Nanobody variants against Immunity protein 35

The target was Immunity protein 35 from Kibdelosporangium: MSPTTEQSIADTLPDSYDADFNTAVAEMVADQAPRVFAVVLEYGEQVEAEIAAWGMALDDYAYMTTADGKTQYLLAEPDNALRYVRNRTNITPHLVWATPSELAAQE

The starting nanobody, numbered sequentially rather than by an antibody scheme: EVQLVESGGGLVQPGGSLTLSCAASGFTFSSNAMAWYRQAPGKKRELVAFINNDGDTDYMDSVKGRFTISRDNAKNSVYLQMNSLRAEDTAVYYCAAFDFASATFSWGQGTLVTVSS

Computed backbone of the complex, before any changes:
């Protein structure tokens, strides 16, 4: 029984031309982007939903702002966001991650 | 110049209590979130508690129900009441201020808390 060998091809670094510079900046942003989440309020049982807040997960904390931009929070972790939005009978908060493959255009 | 000066650290037995204080100056205190972080030897610094500028609080899971963060905007001070202390709470505790406009932290020098049986 042979172990699986993983190979990588490390290759060419681009020169610093204007087009190469813009590509390198885009790659740096993509590599370092924080994970983005929304807090979604579900009204009823799958009847209506709205975004109540947006947030970013950073190394040591999460930053969140209400959708109207009036209130900001620091959170110990992203799941704690659910405690700072309306949660009562017929309103259920959800933490929903915005993934690059679902929200970002590939070009 | 932003300055954050922690006090109140010390040696305490398991199950004991301790109050940390942080005196702040050099910025608009009421516009900042305030935090306590801790760092045990050989470990990464970790968040313990935030108090947001509107007074809402948030805690790491392991301290919920045992620790209480509070602030007094008139005294430019933030506090951490630590109850039911455990050996794993042993760390240097740092006061931090977060400026929402610049998205940056400012840090104090730290105060040592040792919980030993």
């Amino acid at each position: 029984m042979s172990p699986t060998t993983e190979q990588s091809i490390a290759d060419t670094l681009p020169d610093s031309y204007d087009a190469d510079f813009n590509t390198a900046v885009a790659e740096m942003v993509a590599d370092q982007a924080p994970r983005v989440f929304a807090v979604v309020l579900e009204y009823g049982e799958q009847v209506e939903a709205e975004i109540a807040a947006w947030g970013m997960a950073l190394d040591d904390y999460a930053y969140m702002t209400t959708a109207d931009g009036k209130t900001q929070y620091l959170l110990a972790e992203p799941d704690n966001a659910l405690r700072y939005v309306r949660n009562r009978t017929n309103i259920t908060p959800h933490l929903v991650w915005a993934t690059p493959s679902e929200l970002a255009a590939q070009e | 110049e932003v300055q954050l000066v922690e006090s109140g650290g010390g040696l305490v037995q398991p199950g004991g209590s301790l109050t940390l204080s942080c005196a702040a100056s050099g910025f608009t205190f009421s516009s900042n979130a305030m935090a306590w972080y801790r760092q045990a030897p050989g470990k990464k610094r970790e968040l313990v508690a935030f108090i947001n500028n509107d007074g809402d609080t948030d805690y790491m899971d392991s301290v919920k129900g045992r620790f209480t963060i509070s602030r007094d905007n008139a005294k430019n001070s933030v506090y951490l009441q630590m109850n039911s202390l455990r050996a794993e709470d042993t760390a240097v505790y740092y006061c931090a201020a977060f400026d929402f406009a610049s998205a940056t932290f400012s840090w104090g020098q730290g105060t040592l808390v040792t919980v030993s049986s």

However plausible they look, all structures and binding effects here were computed, not measured.

1. Binding was evaluated for Asn53→Ser with Phe105→Ile, and the pair was predicted to hurt it relative to the template (the best design so far, here the starting nanobody). The binder's Asn53 had only grazed target Gln72, whereas Phe105, in CDR3, had rested against target Tyr61 and Leu74. The mutant could not be placed reliably, so blaming the lost ring is an inference.

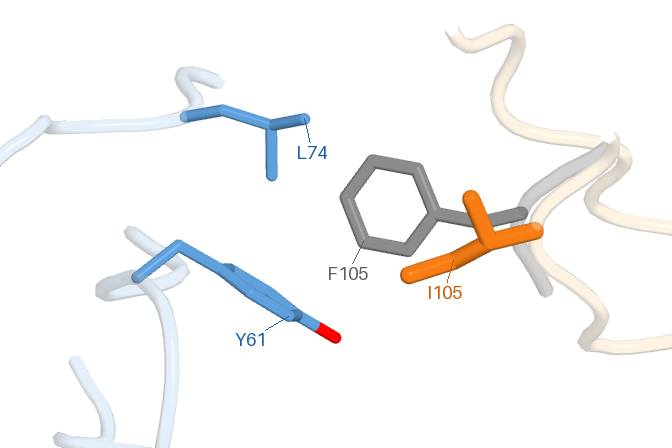
Phe105→Ile overlaid on the template's pose, with the old side chain gray, the new one orange, and target Tyr61 and Leu74 blue. Only one of the repeated predictions is pictured each time, with dashes for its possible hydrogen bonds; some don't hold up in repeat predictions, and the text doesn't count them.

2. If tested, the CDR2 mutations Asn52→Phe and Asp56→Ile were expected to come out behind the template. Asn52 had touched target Tyr73 and hydrogen-bonded to the target backbone at Leu74, while Asp56 had lain against target Tyr84. No dependable complex emerged, but a phenyl side chain could not have kept that hydrogen bond.

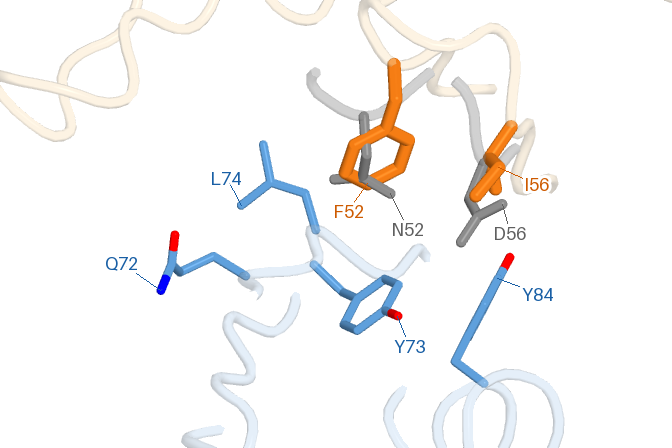
Asn52→Phe and Asp56→Ile, with target Gln72, Tyr73, Leu74 and Tyr84.

3. Asn52→Phe with Asp54→Gly in the binder was expected to lower affinity. Asp54, also in CDR2, had scarcely reached target Tyr73, and the mutant's placement was again uncertain. Phe52 was common to this design and the previous one, making it the likelier culprit, although it was never tried alone.

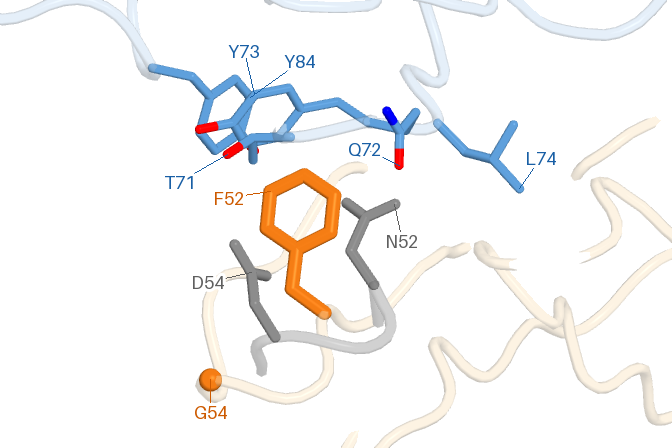
Asn52→Phe and Asp54→Gly, with target Thr71 through Leu74 and Tyr84.

4. Introduced into the template, Phe50→Val and Asn52→Pro produced a predicted loss in binding. In CDR2, Phe50 had covered target Tyr61, Leu74 and Leu75. Valine has less reach, and proline both constrains the backbone and lacks asparagine's side-chain amide. Either could have mattered, and there was no trustworthy model to distinguish them.

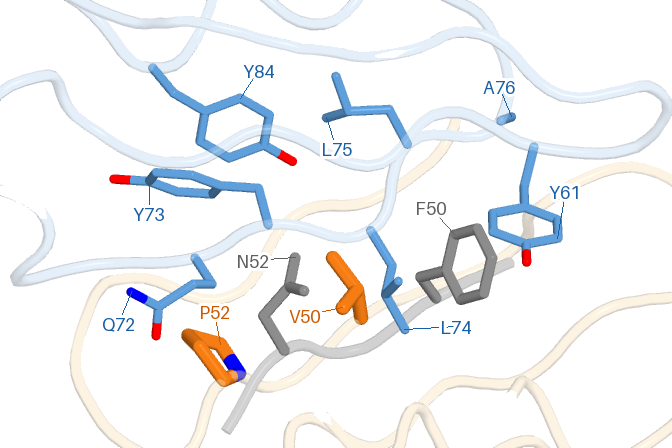
Phe50→Val and Asn52→Pro, with target Tyr61, Gln72 through Ala76, and Tyr84.

5. With Asp54→Gln and Ala103→Phe, predicted affinity rose sharply, and this design became the template. Gln54 hydrogen-bonded to target Thr71 and the backbone of target Lys70. In CDR3, Ala103 had made no lasting contact, but Phe103 reached target Met56, Leu58 and Tyr63. Meanwhile, the binder's Asn52 gained a hydrogen bond to the target backbone at Gln72, and Phe50 shifted from target Leu75 to Tyr73. Both the longer, neutral amide and the covering of a hydrophobic patch plausibly contributed.

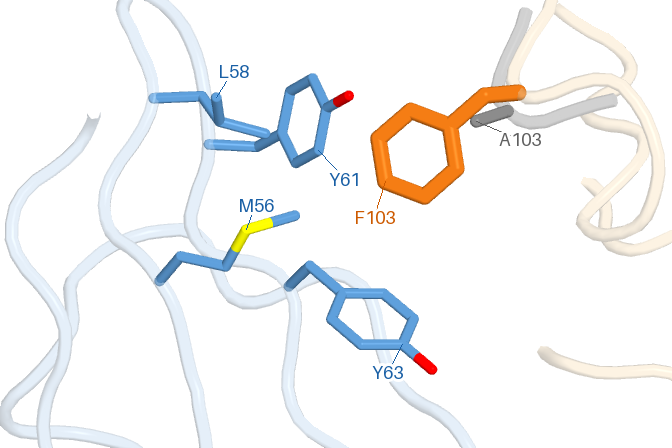
Ala103→Phe, with target Met56, Leu58, Tyr61 and Tyr63.

6. For Gln54→Asp with Ser102→Thr, the prediction was strongly affinity-reducing. Asp54 traded the hydrogen bonds to target Lys70 and Thr71 for one to Tyr73, and the salt bridge from binder Arg45 to target Asp60 disappeared. Neither residue at CDR3 position 102 engaged the target consistently, which suggested that Gln54 mattered even with Phe103 in place.

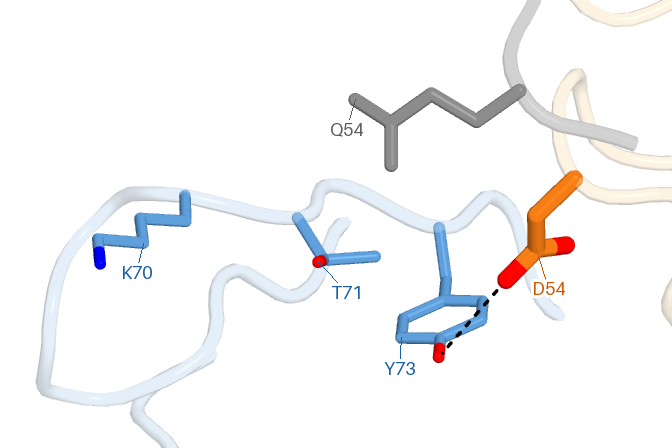
Gln54→Asp, with target Lys70, Thr71 and Tyr73.

7. Binding was evaluated for Asn52→Gln with Asp58→Trp, which were predicted to hurt it badly. Asp58, in CDR2, had nestled among target Leu75, Asn80 and Tyr84, hydrogen-bonding to Asn80, Tyr84 and the Ala76 backbone. The mutant had no convincing binding mode. Tryptophan probably fitted that polar site poorly, and the longer Gln52 may have overshot the target backbone at Gln72.

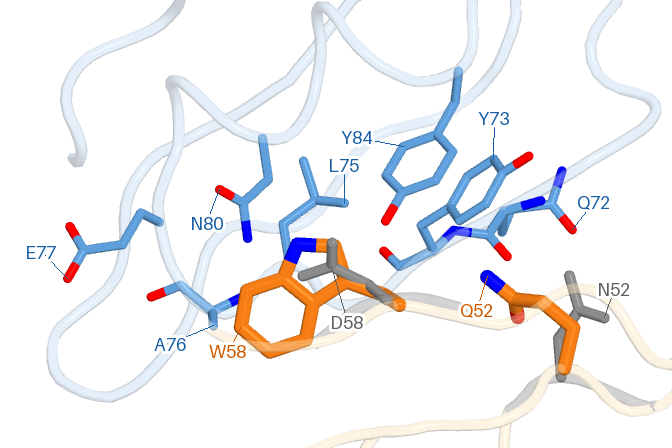
Asp58→Trp and Asn52→Gln overlaid on the template's pose, with target residues including Gln72, Ala76, Asn80 and Tyr84.

8. If tested, Thr57→Met with Asp58→Met was expected to fall far behind the template. Thr57, in CDR2, had hydrogen-bonded to target Tyr84 through its backbone, which methionine could also do. Methionine could not replace the carboxylate of Asp58, however, so that seemed the costlier mutation, though no reliable structure was available to check.

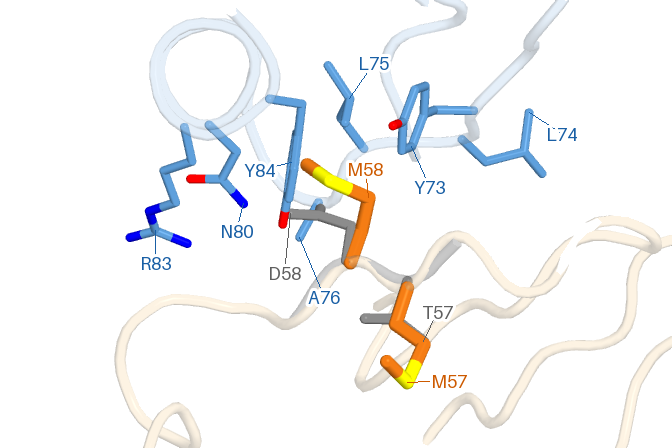
Asp58→Met and Thr57→Met overlaid on the template's pose, with target residues including Ala76, Asn80, Arg83 and Tyr84.

9. Asp56→Asn with Thr57→Met in the binder was expected to raise affinity, and both mutations joined the template. Asn56 leaned on target Tyr73 just as Asp56 had, and Met57 kept the backbone hydrogen bond to target Tyr84. Framework Tyr37 newly met target Asp60, but the contacts did little to explain the gain. That Met57 was acceptable here pointed further to Asp58 as the costly loss in design 8.

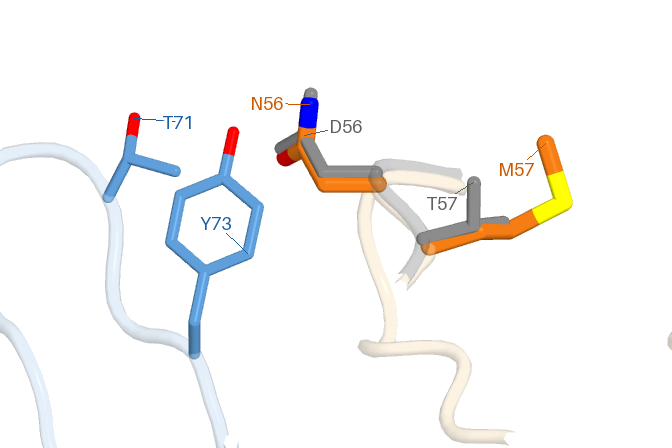
Asp56→Asn and Thr57→Met, with target Thr71 and Tyr73.

10. Introduced into the new template, Asn56→Asp and Met57→Ile produced a large loss in modelled binding. Asp56 touched target Tyr84 as well as Tyr73, and Ile57 retained the backbone hydrogen bond. Elsewhere, framework Leu47 came away from target Leu74 and Leu75, and Gln54 lost its bond to target Lys70. The restored charge or the β-branched isoleucine may have unsettled CDR2.

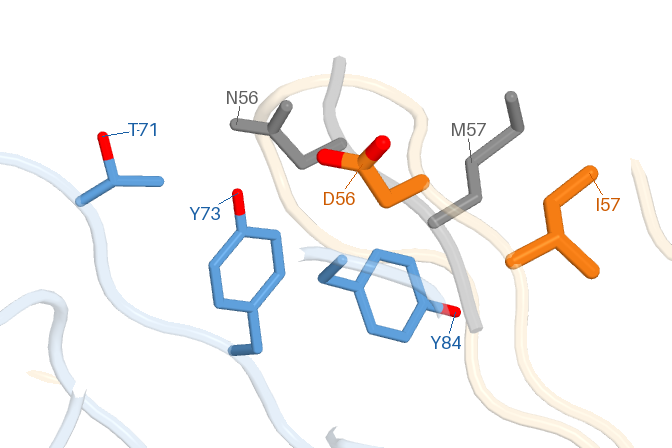
Asn56→Asp and Met57→Ile, with target Thr71, Tyr73 and Tyr84.

11. With Tyr59→Phe and Phe105→Leu, affinity was predicted to decrease. CDR2 position 59 hydrogen-bonded to target Asn80 through its backbone, with or without the hydroxyl. Leu105 still met target Tyr61 but no longer reached Leu74. That smaller footprint was the more visible cost, apparently not offset by new contacts from binder Tyr37 and Phe98.

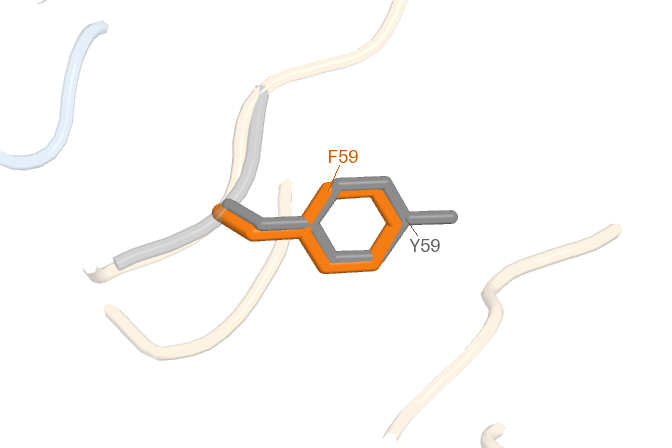
Tyr59→Phe, with no target residue near enough to be drawn.

12. Phe50→Leu with Phe105→Asn was computed to be strongly affinity-reducing. Both rings had bordered target Leu74, with Phe50 also against target Tyr73 and Phe105 against target Tyr61. The mutant's orientation remained unresolved, but a smaller aliphatic residue and a polar one would presumably cover this hydrophobic surface poorly.

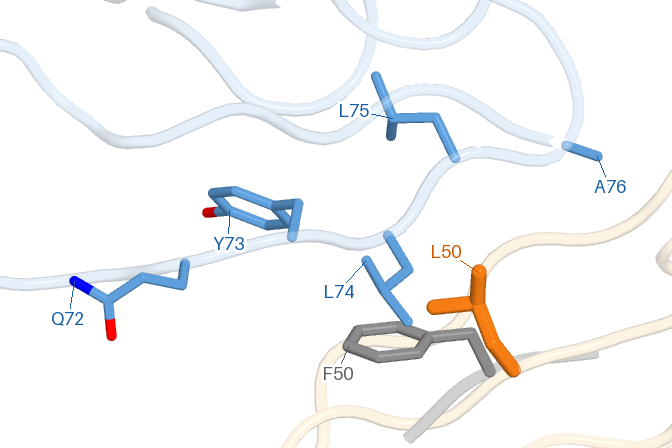
Phe50→Leu, with target Gln72 through Ala76.

13. Binding was evaluated for the CDR3 mutations Phe98→Trp and Phe100→Leu, which hurt it severely in the prediction. Phe100 had spanned target Tyr63, Gln72, Tyr73 and Leu74, of which Leu100 kept only Gln72. Trp98 held on to target Leu74 and took over Tyr63 and Gln72, while binder Phe103 slipped off target Leu58. The indole seemed a poor substitute for the missing ring and may itself have displaced its neighbours.

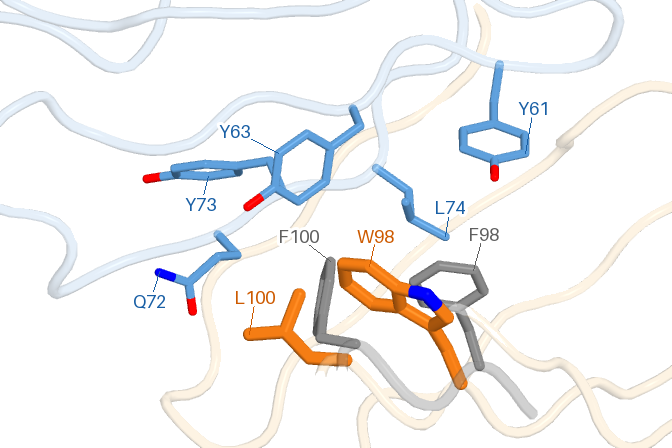
Phe100→Leu and Phe98→Trp, with target Tyr61, Tyr63, Gln72, Tyr73 and Leu74.

14. If tested, Met57→Val with Phe103→Ile was expected to trail the template by a wide margin. Val57 preserved the backbone bond to target Tyr84, but Ile103 gave up target Met56, Leu58 and Tyr63 and merely brushed Tyr61. Uncovering that patch was the obvious explanation, although valine, like the isoleucine in design 10, also put a β-branch at position 57.

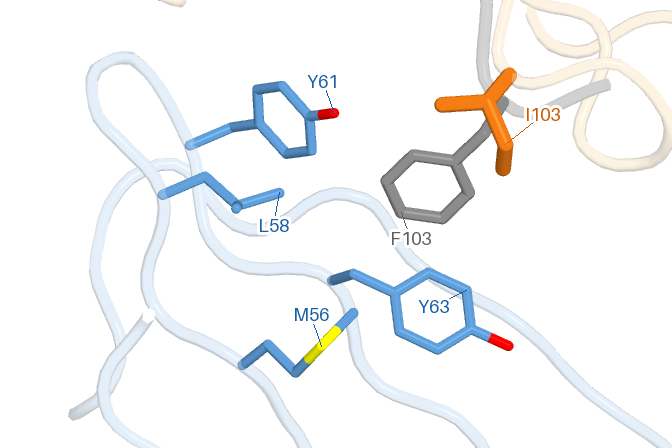
Phe103→Ile, with target Met56, Leu58, Tyr61 and Tyr63.

15. Tyr59→Thr with Phe100→Tyr in the binder was expected to lower affinity greatly. No credible complex was obtained. The extra hydroxyl may have been hard to accommodate where Phe100 had sat among target Tyr63, Gln72, Tyr73 and Leu74. Equally, the Tyr59 ring may have supported CDR2, even though its bond to target Asn80 came from the backbone.

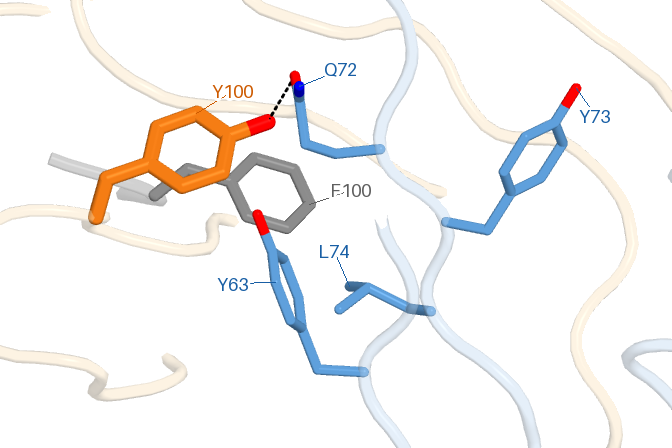
Phe100→Tyr, with target Tyr63, Gln72, Tyr73 and Leu74.

16. With Phe50→Ile and Phe100→Ser, predicted affinity dropped steeply. Ile50 kept target Leu74 but lost Tyr73, and Ser100 held none of the contacts of the ring it replaced. The framework loosened too, with Arg45 parting from target Asp60 and Leu47 from target Leu74 and Leu75. Removing both rings probably left too little bulk to seat the nanobody.

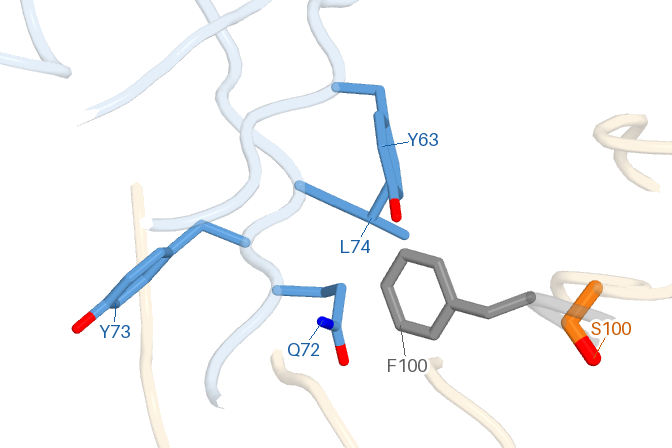
Phe100→Ser, with target Tyr63, Gln72, Tyr73 and Leu74.

The best overall was design 9, carrying Asp54→Gln, Asp56→Asn, Thr57→Met and Ala103→Phe. It was predicted to bind far better than the starting nanobody, and its interface was modelled with moderate confidence.

Its sequence: EVQLVESGGGLVQPGGSLTLSCAASGFTFSSNAMAWYRQAPGKKRELVAFINNQGNMDYMDSVKGRFTISRDNAKNSVYLQMNSLRAEDTAVYYCAAFDFASFTFSWGQGTLVTVSS

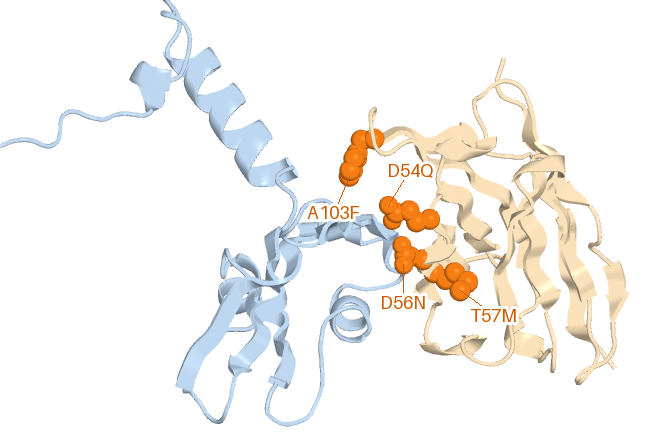
The whole final complex, with the target pale blue, the binder pale orange, and the side chains that differ from the start as orange spheres.

Taken together, the predictions favored a binder that laid aromatic rings over the target's exposed strands. Phe50, Phe98, Phe100 and Phe105 surrounded target Leu74, while Phe103 covered target Met56, Leu58 and Tyr63. The framework added Leu47 against target Leu74 through Ala76, and Arg45 paired with target Asp60.

Beside that core, they favored specific polar side chains in CDR2: the amides of Asn52 and Gln54 for the target backbone at Gln72 and Lys70, and the Asp58 carboxylate among target Asn80, Arg83 and Tyr84. Binder positions 57 and 59 bonded through their backbones, and Asn56 with Met57 was preferred for reasons the contacts left unclear.

Because mutations came in pairs, preferences at single positions remain inferences. With that caveat, the predictions argued against replacing the binder's interface phenylalanines, even with other aromatics, against changing Asn52 or Asp58, and against aspartate at 54 or 56 or a β-branched residue at 57.